# Mutating a Minibinder Against a Phage Head-Tail Adapter Protein

The target is the phage head-tail adapter protein from *Peptoniphilus*.

Target sequence: MRFETNVIFIKVEKTYNRITGDYSMEETDRTVRLADVTDTGMERQQLLYGTVGSQAITIRLKTPVQLDYDYLIVNGIKYTVRKLVTYRGRQTIEAVVLK

Starting binder sequence: HNLERRFRRAARRGHRLLERIEARVKNPEARFLVRQAIRHAGFPEVLGSLLVNSSVLAEGVREAGPRYRRLLRRLKRRIMRIIRAMQ

Predicted complex (target, then binder):
Amino acid sequence: MRFETNVIFIKVEKTYNRITGDYSMEETDRTVRLADVTDTGMERQQLLYGTVGSQAITIRLKTPVQLDYDYLIVNGIKYTVRKLVTYRGRQTIEAVVLK
Amino acid sequence: HNLERRFRRAARRGHRLLERIEARVKNPEARFLVRQAIRHAGFPEVLGSLLVNSSVLAEGVREAGPRYRRLLRRLKRRIMRIIRAMQ
């Protein structure tokens, strides 16, 4: 277990763009932590539309991150949190590819 | 198309139900995970998958109480019927 991977936790808020008349999701906060990241394997979501499953990762943190973010980024890829466990001051996150 | 429209309507009801569940869940981790499911469920097809496969959503629903568990189960069955009809 090696805590060498940057994980970026992103908070966004919905913002109305008066010029375009559209809503956009704007980043309002960003937290970076070093973590141990391992590939959990393909999760099948073959599913509702016949798509092959989403890629999943396991993120292990030495200290918990506050639960006020919306998604996370690892190696340029966006993930959403599927599972989270805090135990004895450590936090483990299971995340799946978003989009 | 009529089936697609029925699916979107069922998914919107699912979204609103999850929001009410989130409001009733006190455990911070469970509440956070219900919120993640709500944000991911902005894609109706993914909502169906999360309802079927996510143990974390089941934990939040259990905390919200048996009434909400029954409502979500009924909605899940409806969504699955629509999906099967589309196949």

All structures and binding effects here are computed estimates that still need experimental confirmation.

## Trial 1: Lys26→Arg

The Lys26→Arg variant's predicted grip on the target is about as tight as before. Binder position 26 lies in a loop, where neither lysine nor arginine keeps a lasting contact with the target. The starting sequence remains the working design.

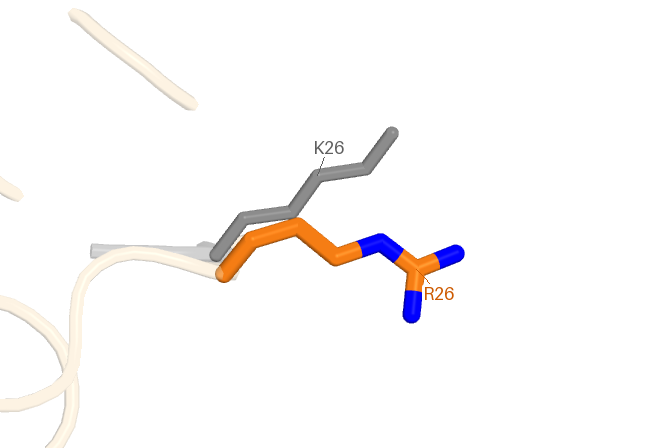
Lys26→Arg, with the old side chain gray and the new one orange; target residues, blue in close-ups, are too distant to appear here. In every panel, a dashed line is a polar contact in that particular model; only those that persist from model to model count as bonds in the text.

## Trial 2: Phe32→Tyr

With Phe32→Tyr, the binder is predicted to hold the target less firmly. Phe32, on binder helix 2, nestles into a hydrophobic patch formed by target Leu67, Tyr69, Val81 and Leu84. The tyrosine variant cannot be placed reliably, so its contacts are unknown, but burying a polar hydroxyl in this patch is plausibly costly. Phe32 stays.

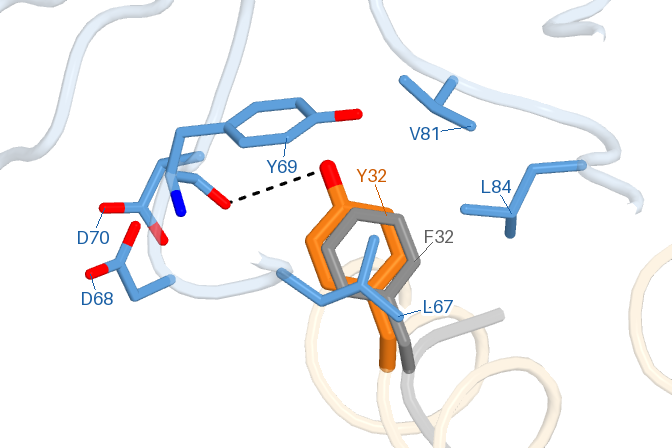
Phe32→Tyr among target Leu67, Asp68, Tyr69, Asp70, Val81 and Leu84.

## Trial 3: His15→Val

The computed effect of His15→Val on binding is favorable. Neither residue at this helix 1 position engages the target steadily, so the contacts do not explain the gain. An effect on the binder's own fold is one possibility. Val15 enters the working design.

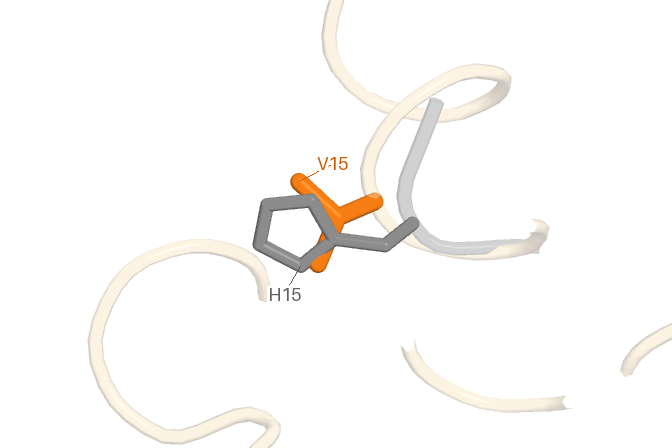
His15→Val, with no target residue near enough to draw.

## Trial 4: Arg35→Ala and Ile83→Arg

Arg35→Ala with Ile83→Arg, compared with the working design, is predicted to reduce affinity. Arg35, on binder helix 2, hydrogen bonds to the backbone of target Leu67, which alanine's methyl group cannot do. Position 83, on helix 5, has no stable target contact before or after. The lost bond is a likely cost, although either mutation could be responsible. Neither is kept.

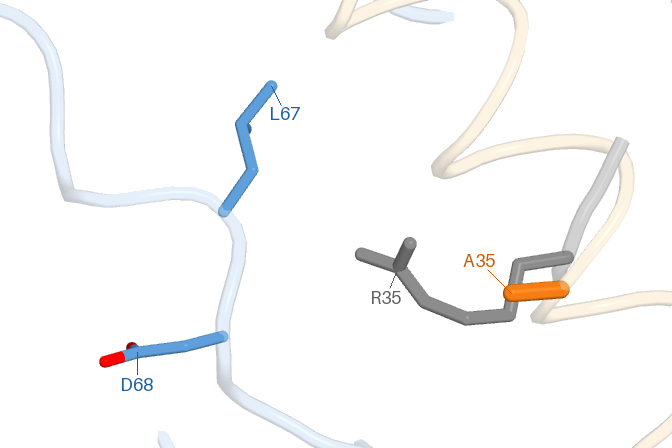
Arg35→Ala beside target Leu67 and Asp68.

## Trial 5: Ile83→Val

When Ile83→Val is applied, binding is expected to persist largely unchanged. The mutation trims a carbon from a hydrophobic helix 5 side chain that has no consistent partner on the target in either form. The working design keeps Ile83.

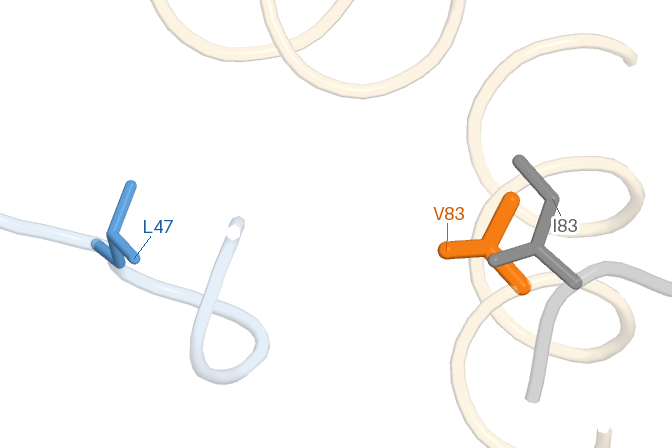
Ile83→Val with target Leu47.

## Trial 6: Glu45→Asp

Honestly, the Glu45→Asp mutant looks like a wash in the prediction. On binder helix 3, Glu45 only grazes target Ser54, and the shorter aspartate grazes target Val52 and Ser54. Elsewhere, binder Met80 settles against target Tyr49, while binder Gln36 loses its hydrogen bond to the backbone of target Tyr69. These changes may offset each other. Glu45 stays.

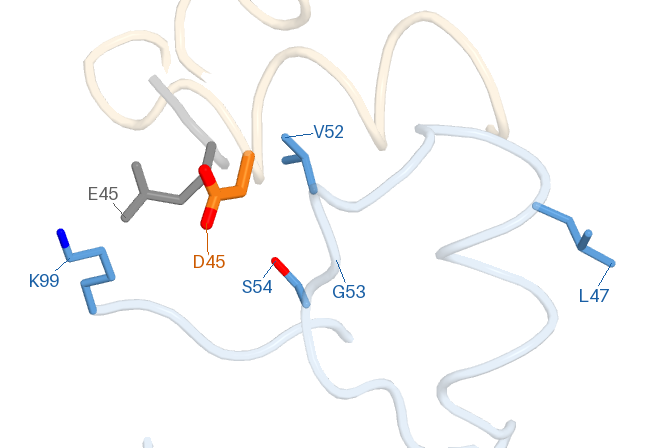
Glu45→Asp near target Leu47, Val52, Gly53, Ser54 and Lys99.

## Trial 7: Glu29→Ala

The Glu29→Ala variant's modelled grip is not appreciably tighter or looser than before. Glu29, on binder helix 2, rests against target Leu67 and Leu84 and hydrogen bonds to the side chain and backbone of target Thr86. Alanine merely brushes the leucines. The lost bonds may be worth little because water can replace them, a reminder that a well-connected residue can be dispensable. The mutation is not adopted.

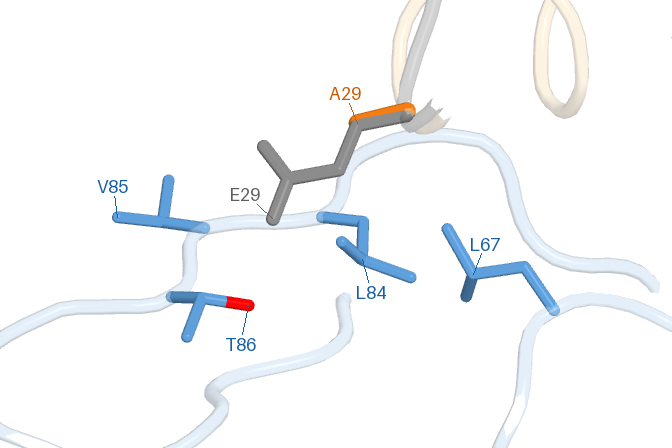
Glu29→Ala with target Leu67, Leu84, Val85 and Thr86.

## Trial 8: Leu33→Tyr and Gly48→Glu

With Leu33→Tyr and Gly48→Glu, the binder is expected to hold the target less firmly. Leu33, on binder helix 2, lies against target Val81 and Arg82; tyrosine instead meets target Lys83 and hydrogen bonds to the backbone of target Leu84. Position 48, on helix 3, makes no lasting contact either way.

The binder also shifts: its Arg39 reaches target Met25, and its Glu29 lets go of target Leu84 and Thr86. The bulky ring may force this movement, but the trial does not separate the mutations. Both are dropped.

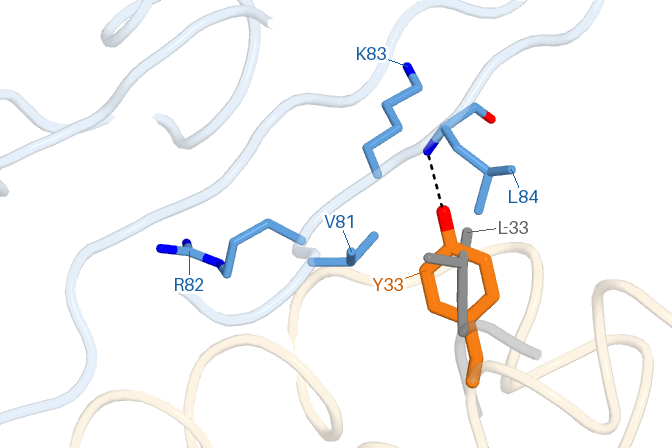
Leu33→Tyr beside target Val81, Arg82, Lys83 and Leu84.

## Trial 9: Glu45→Ile and Ser49→Trp

The predicted effect of Glu45→Ile with Ser49→Trp is strongly detrimental. Both original helix 3 residues make only glancing contact, binder Glu45 with target Ser54 and binder Ser49 with target Arg82 and Val96. The variant has no dependable bound structure. Tryptophan may be too large here, or added hydrophobic groups may suit this partly polar surface poorly. The working design is unchanged.

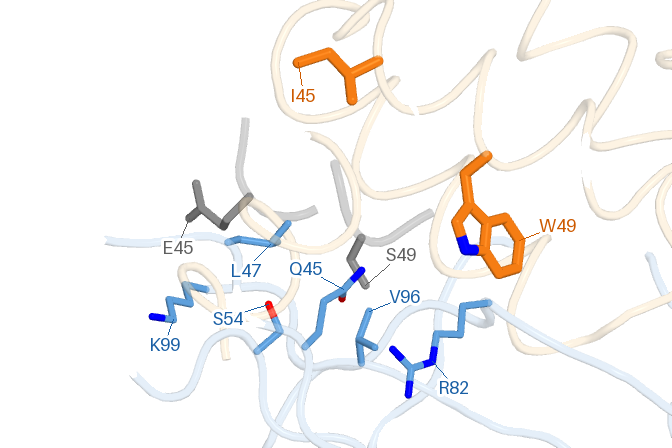
Ser49→Trp and Glu45→Ile laid onto the earlier design's pose, with target Gln45, Leu47, Ser54, Arg82, Val96 and Lys99.

## Trial 10: Leu33→Ile and Ser49→Asp

Leu33→Ile with Ser49→Asp is predicted to enhance affinity greatly over the working design. Where serine hardly reached target Arg82, binder Asp49 forms a salt bridge, pairing its negative carboxylate with the positive guanidinium. Binder Ile33 keeps leucine's contact with target Val81 but not with Arg82.

Binder Ser54, Val56 and Lys76 also gain contact with target Arg82, Lys83 and Tyr49, respectively, while binder Glu29 leaves target Leu67. The charge pair is an appealing explanation, but this trial alone cannot divide the credit. Both mutations join the working design.

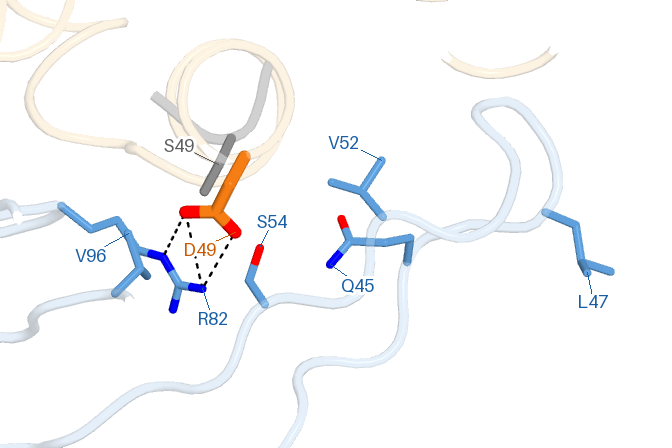
Ser49→Asp with target Gln45, Leu47, Val52, Ser54, Arg82 and Val96.

## Trial 11: Arg39→Val

When Arg39→Val is applied, predicted binding stays about level. Arg39, on binder helix 2, forms a salt bridge with target Asp70, whereas valine simply leans against that residue. Binder Ile33 also picks up contact with target Arg82. Either this salt bridge contributes little or the new packing compensates. Arg39 stays.

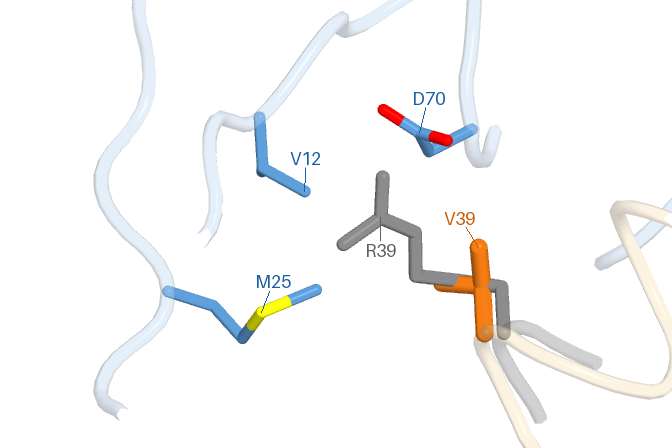
Arg39→Val near target Val12, Met25 and Asp70.

## Trial 12: Arg39→Lys and Asp49→Asn

The mutant carrying Arg39→Lys and Asp49→Asn looks like a large step backward in predicted binding. Binder Lys39 preserves the salt bridge to target Asp70. Binder Asn49, being neutral, trades the salt bridge with target Arg82 for a hydrogen bond and adds a backbone hydrogen bond with target Tyr49. Binder Ile33 gains contact with target Arg82, but binder Val52 and Lys76 leave target Tyr49, and binder Gln36 loses its bond to target Tyr69.

Since position 39 tolerates even valine, the missing charge at 49 is the likelier cause, though it is not tested alone. Neither mutation is kept.

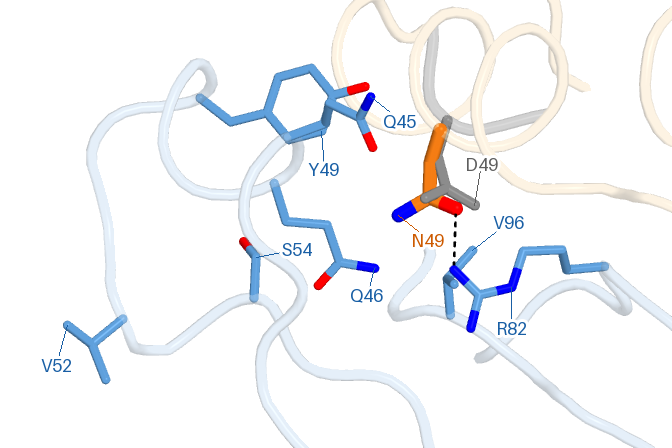
Asp49→Asn among target residues including Tyr49, Ser54, Arg82 and Val96.

## Trial 13: His40→Met

The His40→Met variant's computed grip is far looser than before. His40, on binder helix 2, hydrogen bonds to target Thr80 and the backbone of target Asp70, while fitting against target Thr80 and Leu98. Flexible methionine makes none of those bonds and only skims the surface. Binder Phe43 also loses target Lys99, and binder Lys76 and Met80 lose target Tyr49. The site appears to need histidine's combination of a flat ring and polar nitrogens, and His40 stays.

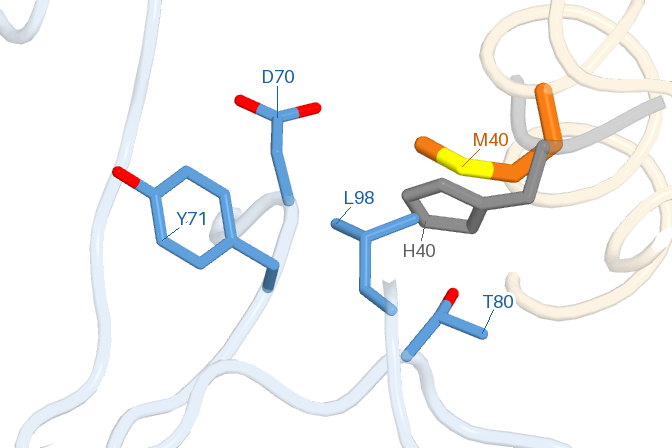
His40→Met with target Asp70, Tyr71, Thr80 and Leu98.

## Trial 14: Val46→Leu

With Val46→Leu, the binder is predicted to hold the target much less firmly. Val46, on binder helix 3, sits against target Leu98. Leucine keeps that contact and reaches target Thr80 too, yet binder Phe43 separates from target Lys99 and binder Lys76 from target Tyr49. The longer side chain may act as a wedge, gaining local contact at the expense of the wider fit. Val46 is retained.

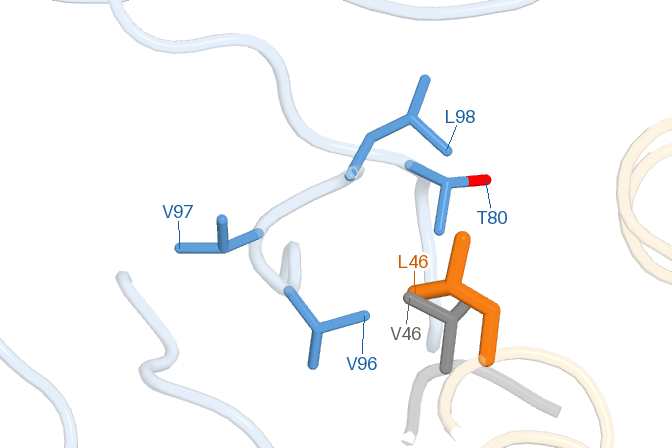
Val46→Leu beside target Thr80, Val96, Val97 and Leu98.

## Trial 15: Val52→Arg

The modelled effect of Val52→Arg on binding is severely detrimental. Val52, on binder helix 3, offers a nonpolar surface to target Tyr49, while arginine finds no stable partner. Binder Lys76 and Met80 lose that tyrosine as well, and binder Asn53 loses target Arg82. A long, charged side chain probably disrupts the cluster around the aromatic ring. The working design keeps Val52.

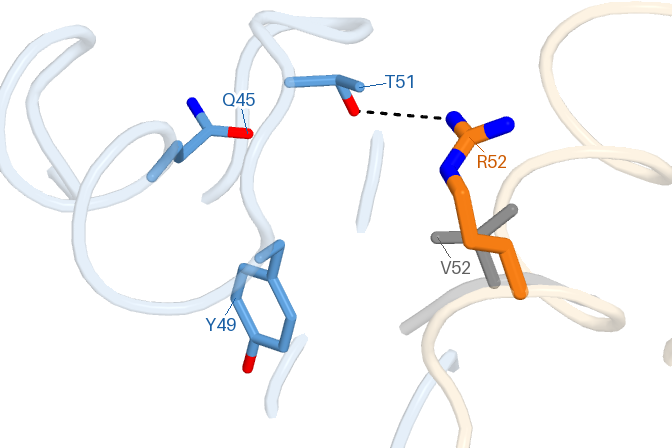
Val52→Arg near target Gln45, Tyr49 and Thr51.

## Trial 16: Gly48→Ala

Gly48→Ala, compared with the working design, is predicted to enhance affinity. Binder Gly48 lightly brushes target Val52, alanine has no persistent target contact, and binder Lys76 loses target Tyr49, so the contacts do not account for the gain. Alanine favors helices more than glycine does and may steady helix 3. Glutamate might do likewise, but its effect in trial 8 cannot be separated from that of Leu33→Tyr. Ala48 joins the working design.

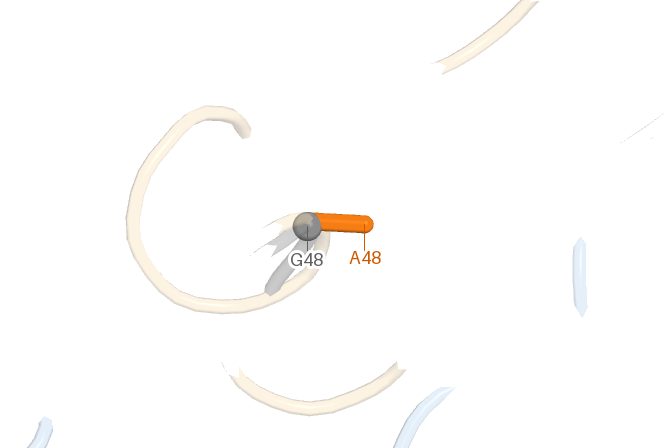
Gly48→Ala, with no target residue close enough to show.

## Trial 17: Gln87→Ser

When Gln87→Ser is applied, binding is expected to remain much the same. Gln87, at the binder's C-terminus, makes only a faint contact with target Thr51, and serine gives it up. So marginal a contact probably contributes little. Gln87 stays.

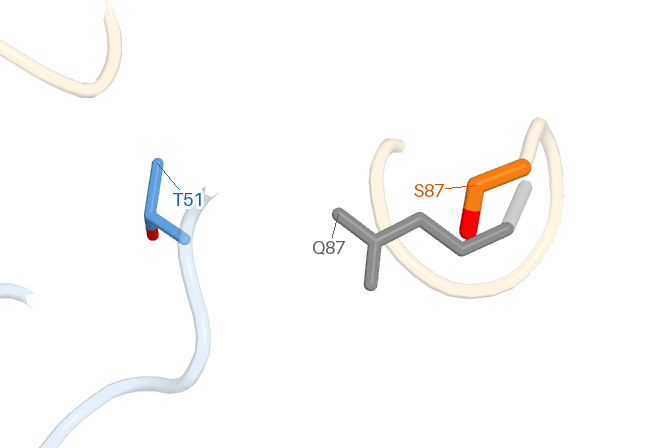
Gln87→Ser with target Thr51.

## Trial 18: Ile33→Leu

Honestly, the Ile33→Leu mutant looks like a major step backward in the prediction. Binder Ile33 contacts target Val81 and Lys83, and the restored leucine adds target Arg82. However, binder Val56 leaves target Lys83, and binder Asp49 and Arg84 lose hydrogen bonds to the backbones of target Ser54 and Tyr49, respectively.

This reversal isolates one mutation from trial 10 and shows that isoleucine matters in the working design. Its branch lies closer to the backbone than leucine's, which may let the neighboring helices seat better. Ile33 stays.

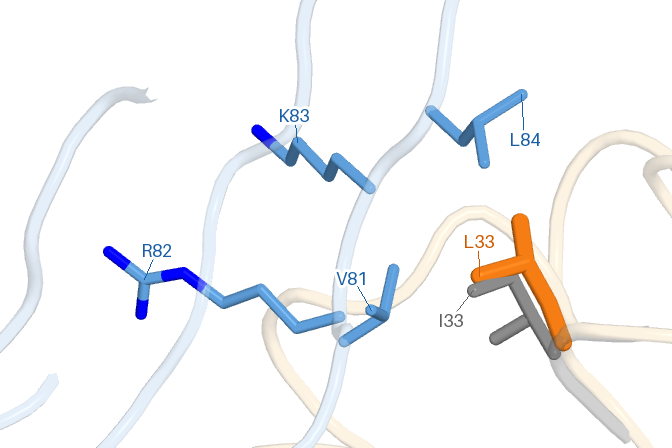
Ile33→Leu against target Val81, Arg82, Lys83 and Leu84.

## Trial 19: Ile33→Leu and Arg39→Tyr

With Ile33→Leu and Arg39→Tyr together, the predicted grip is far looser than before. In the working design, Ile33 meets target Val81 and Lys83, and Arg39 pairs with target Asp70. The variant's placement is too uncertain to assign contacts. Ile33→Leu is very costly alone, so tyrosine evidently fails to rescue it, but tyrosine's own effect is unknown. Neither mutation is kept.

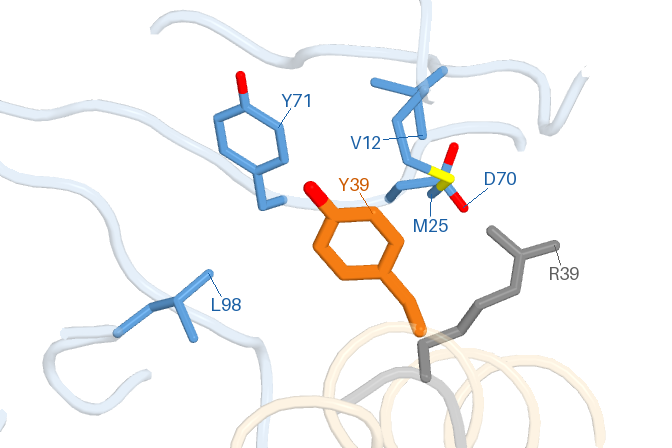
Arg39→Tyr with target Val12, Met25, Asp70, Tyr71 and Leu98.

## The resulting design

The best design overall carries His15→Val, Leu33→Ile, Gly48→Ala and Ser49→Asp, and its predicted binding is far better than that of the starting sequence.

Final binder sequence: HNLERRFRRAARRGVRLLERIEARVKNPEARFIVRQAIRHAGFPEVLADLLVNSSVLAEGVREAGPRYRRLLRRLKRRIMRIIRAMQ

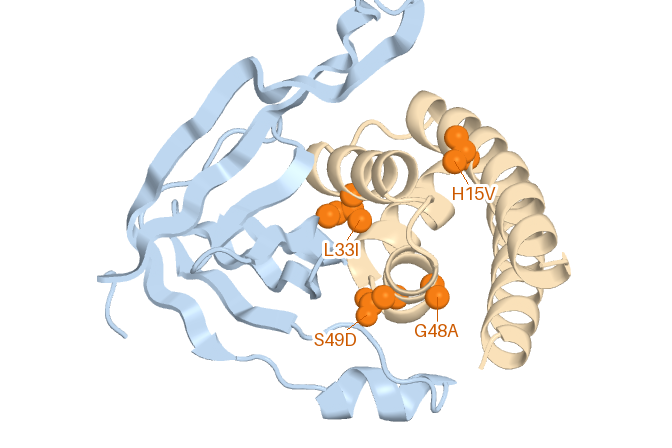
The whole final complex, with the target pale blue, the binder pale orange and the side chains that differ from the start as orange spheres.

## What this target wants from a binder

On binder helix 2, the predictions favor phenylalanine at 32 for the hydrophobic patch of target Leu67, Tyr69, Val81 and Leu84. They favor isoleucine at 33 against target Val81 and Lys83, and histidine at 40 for hydrogen bonds to target Asp70 and Thr80.

On helix 3, they favor compact valines at 46 and 52, facing target Leu98 and Tyr49, respectively. A negative charge at binder position 49, opposite target Arg82, also appears preferred, although that evidence comes from paired mutations. Binder Val15 and Ala48 improve predicted binding without lasting target contacts, so positions outside the interface deserve attention too.

Binder positions 26, 29, 39, 45, 83 and 87 each tolerate the single mutation tried there. The predictions argue against adding a hydroxyl at 32, using leucine at 33 or 46, replacing the polar ring at 40 with methionine, or placing arginine at 52, and probably against a neutral or bulky residue at 49. Above all, they favor side chains that preserve the fit of the whole interface, even when an alternative touches more of the target locally.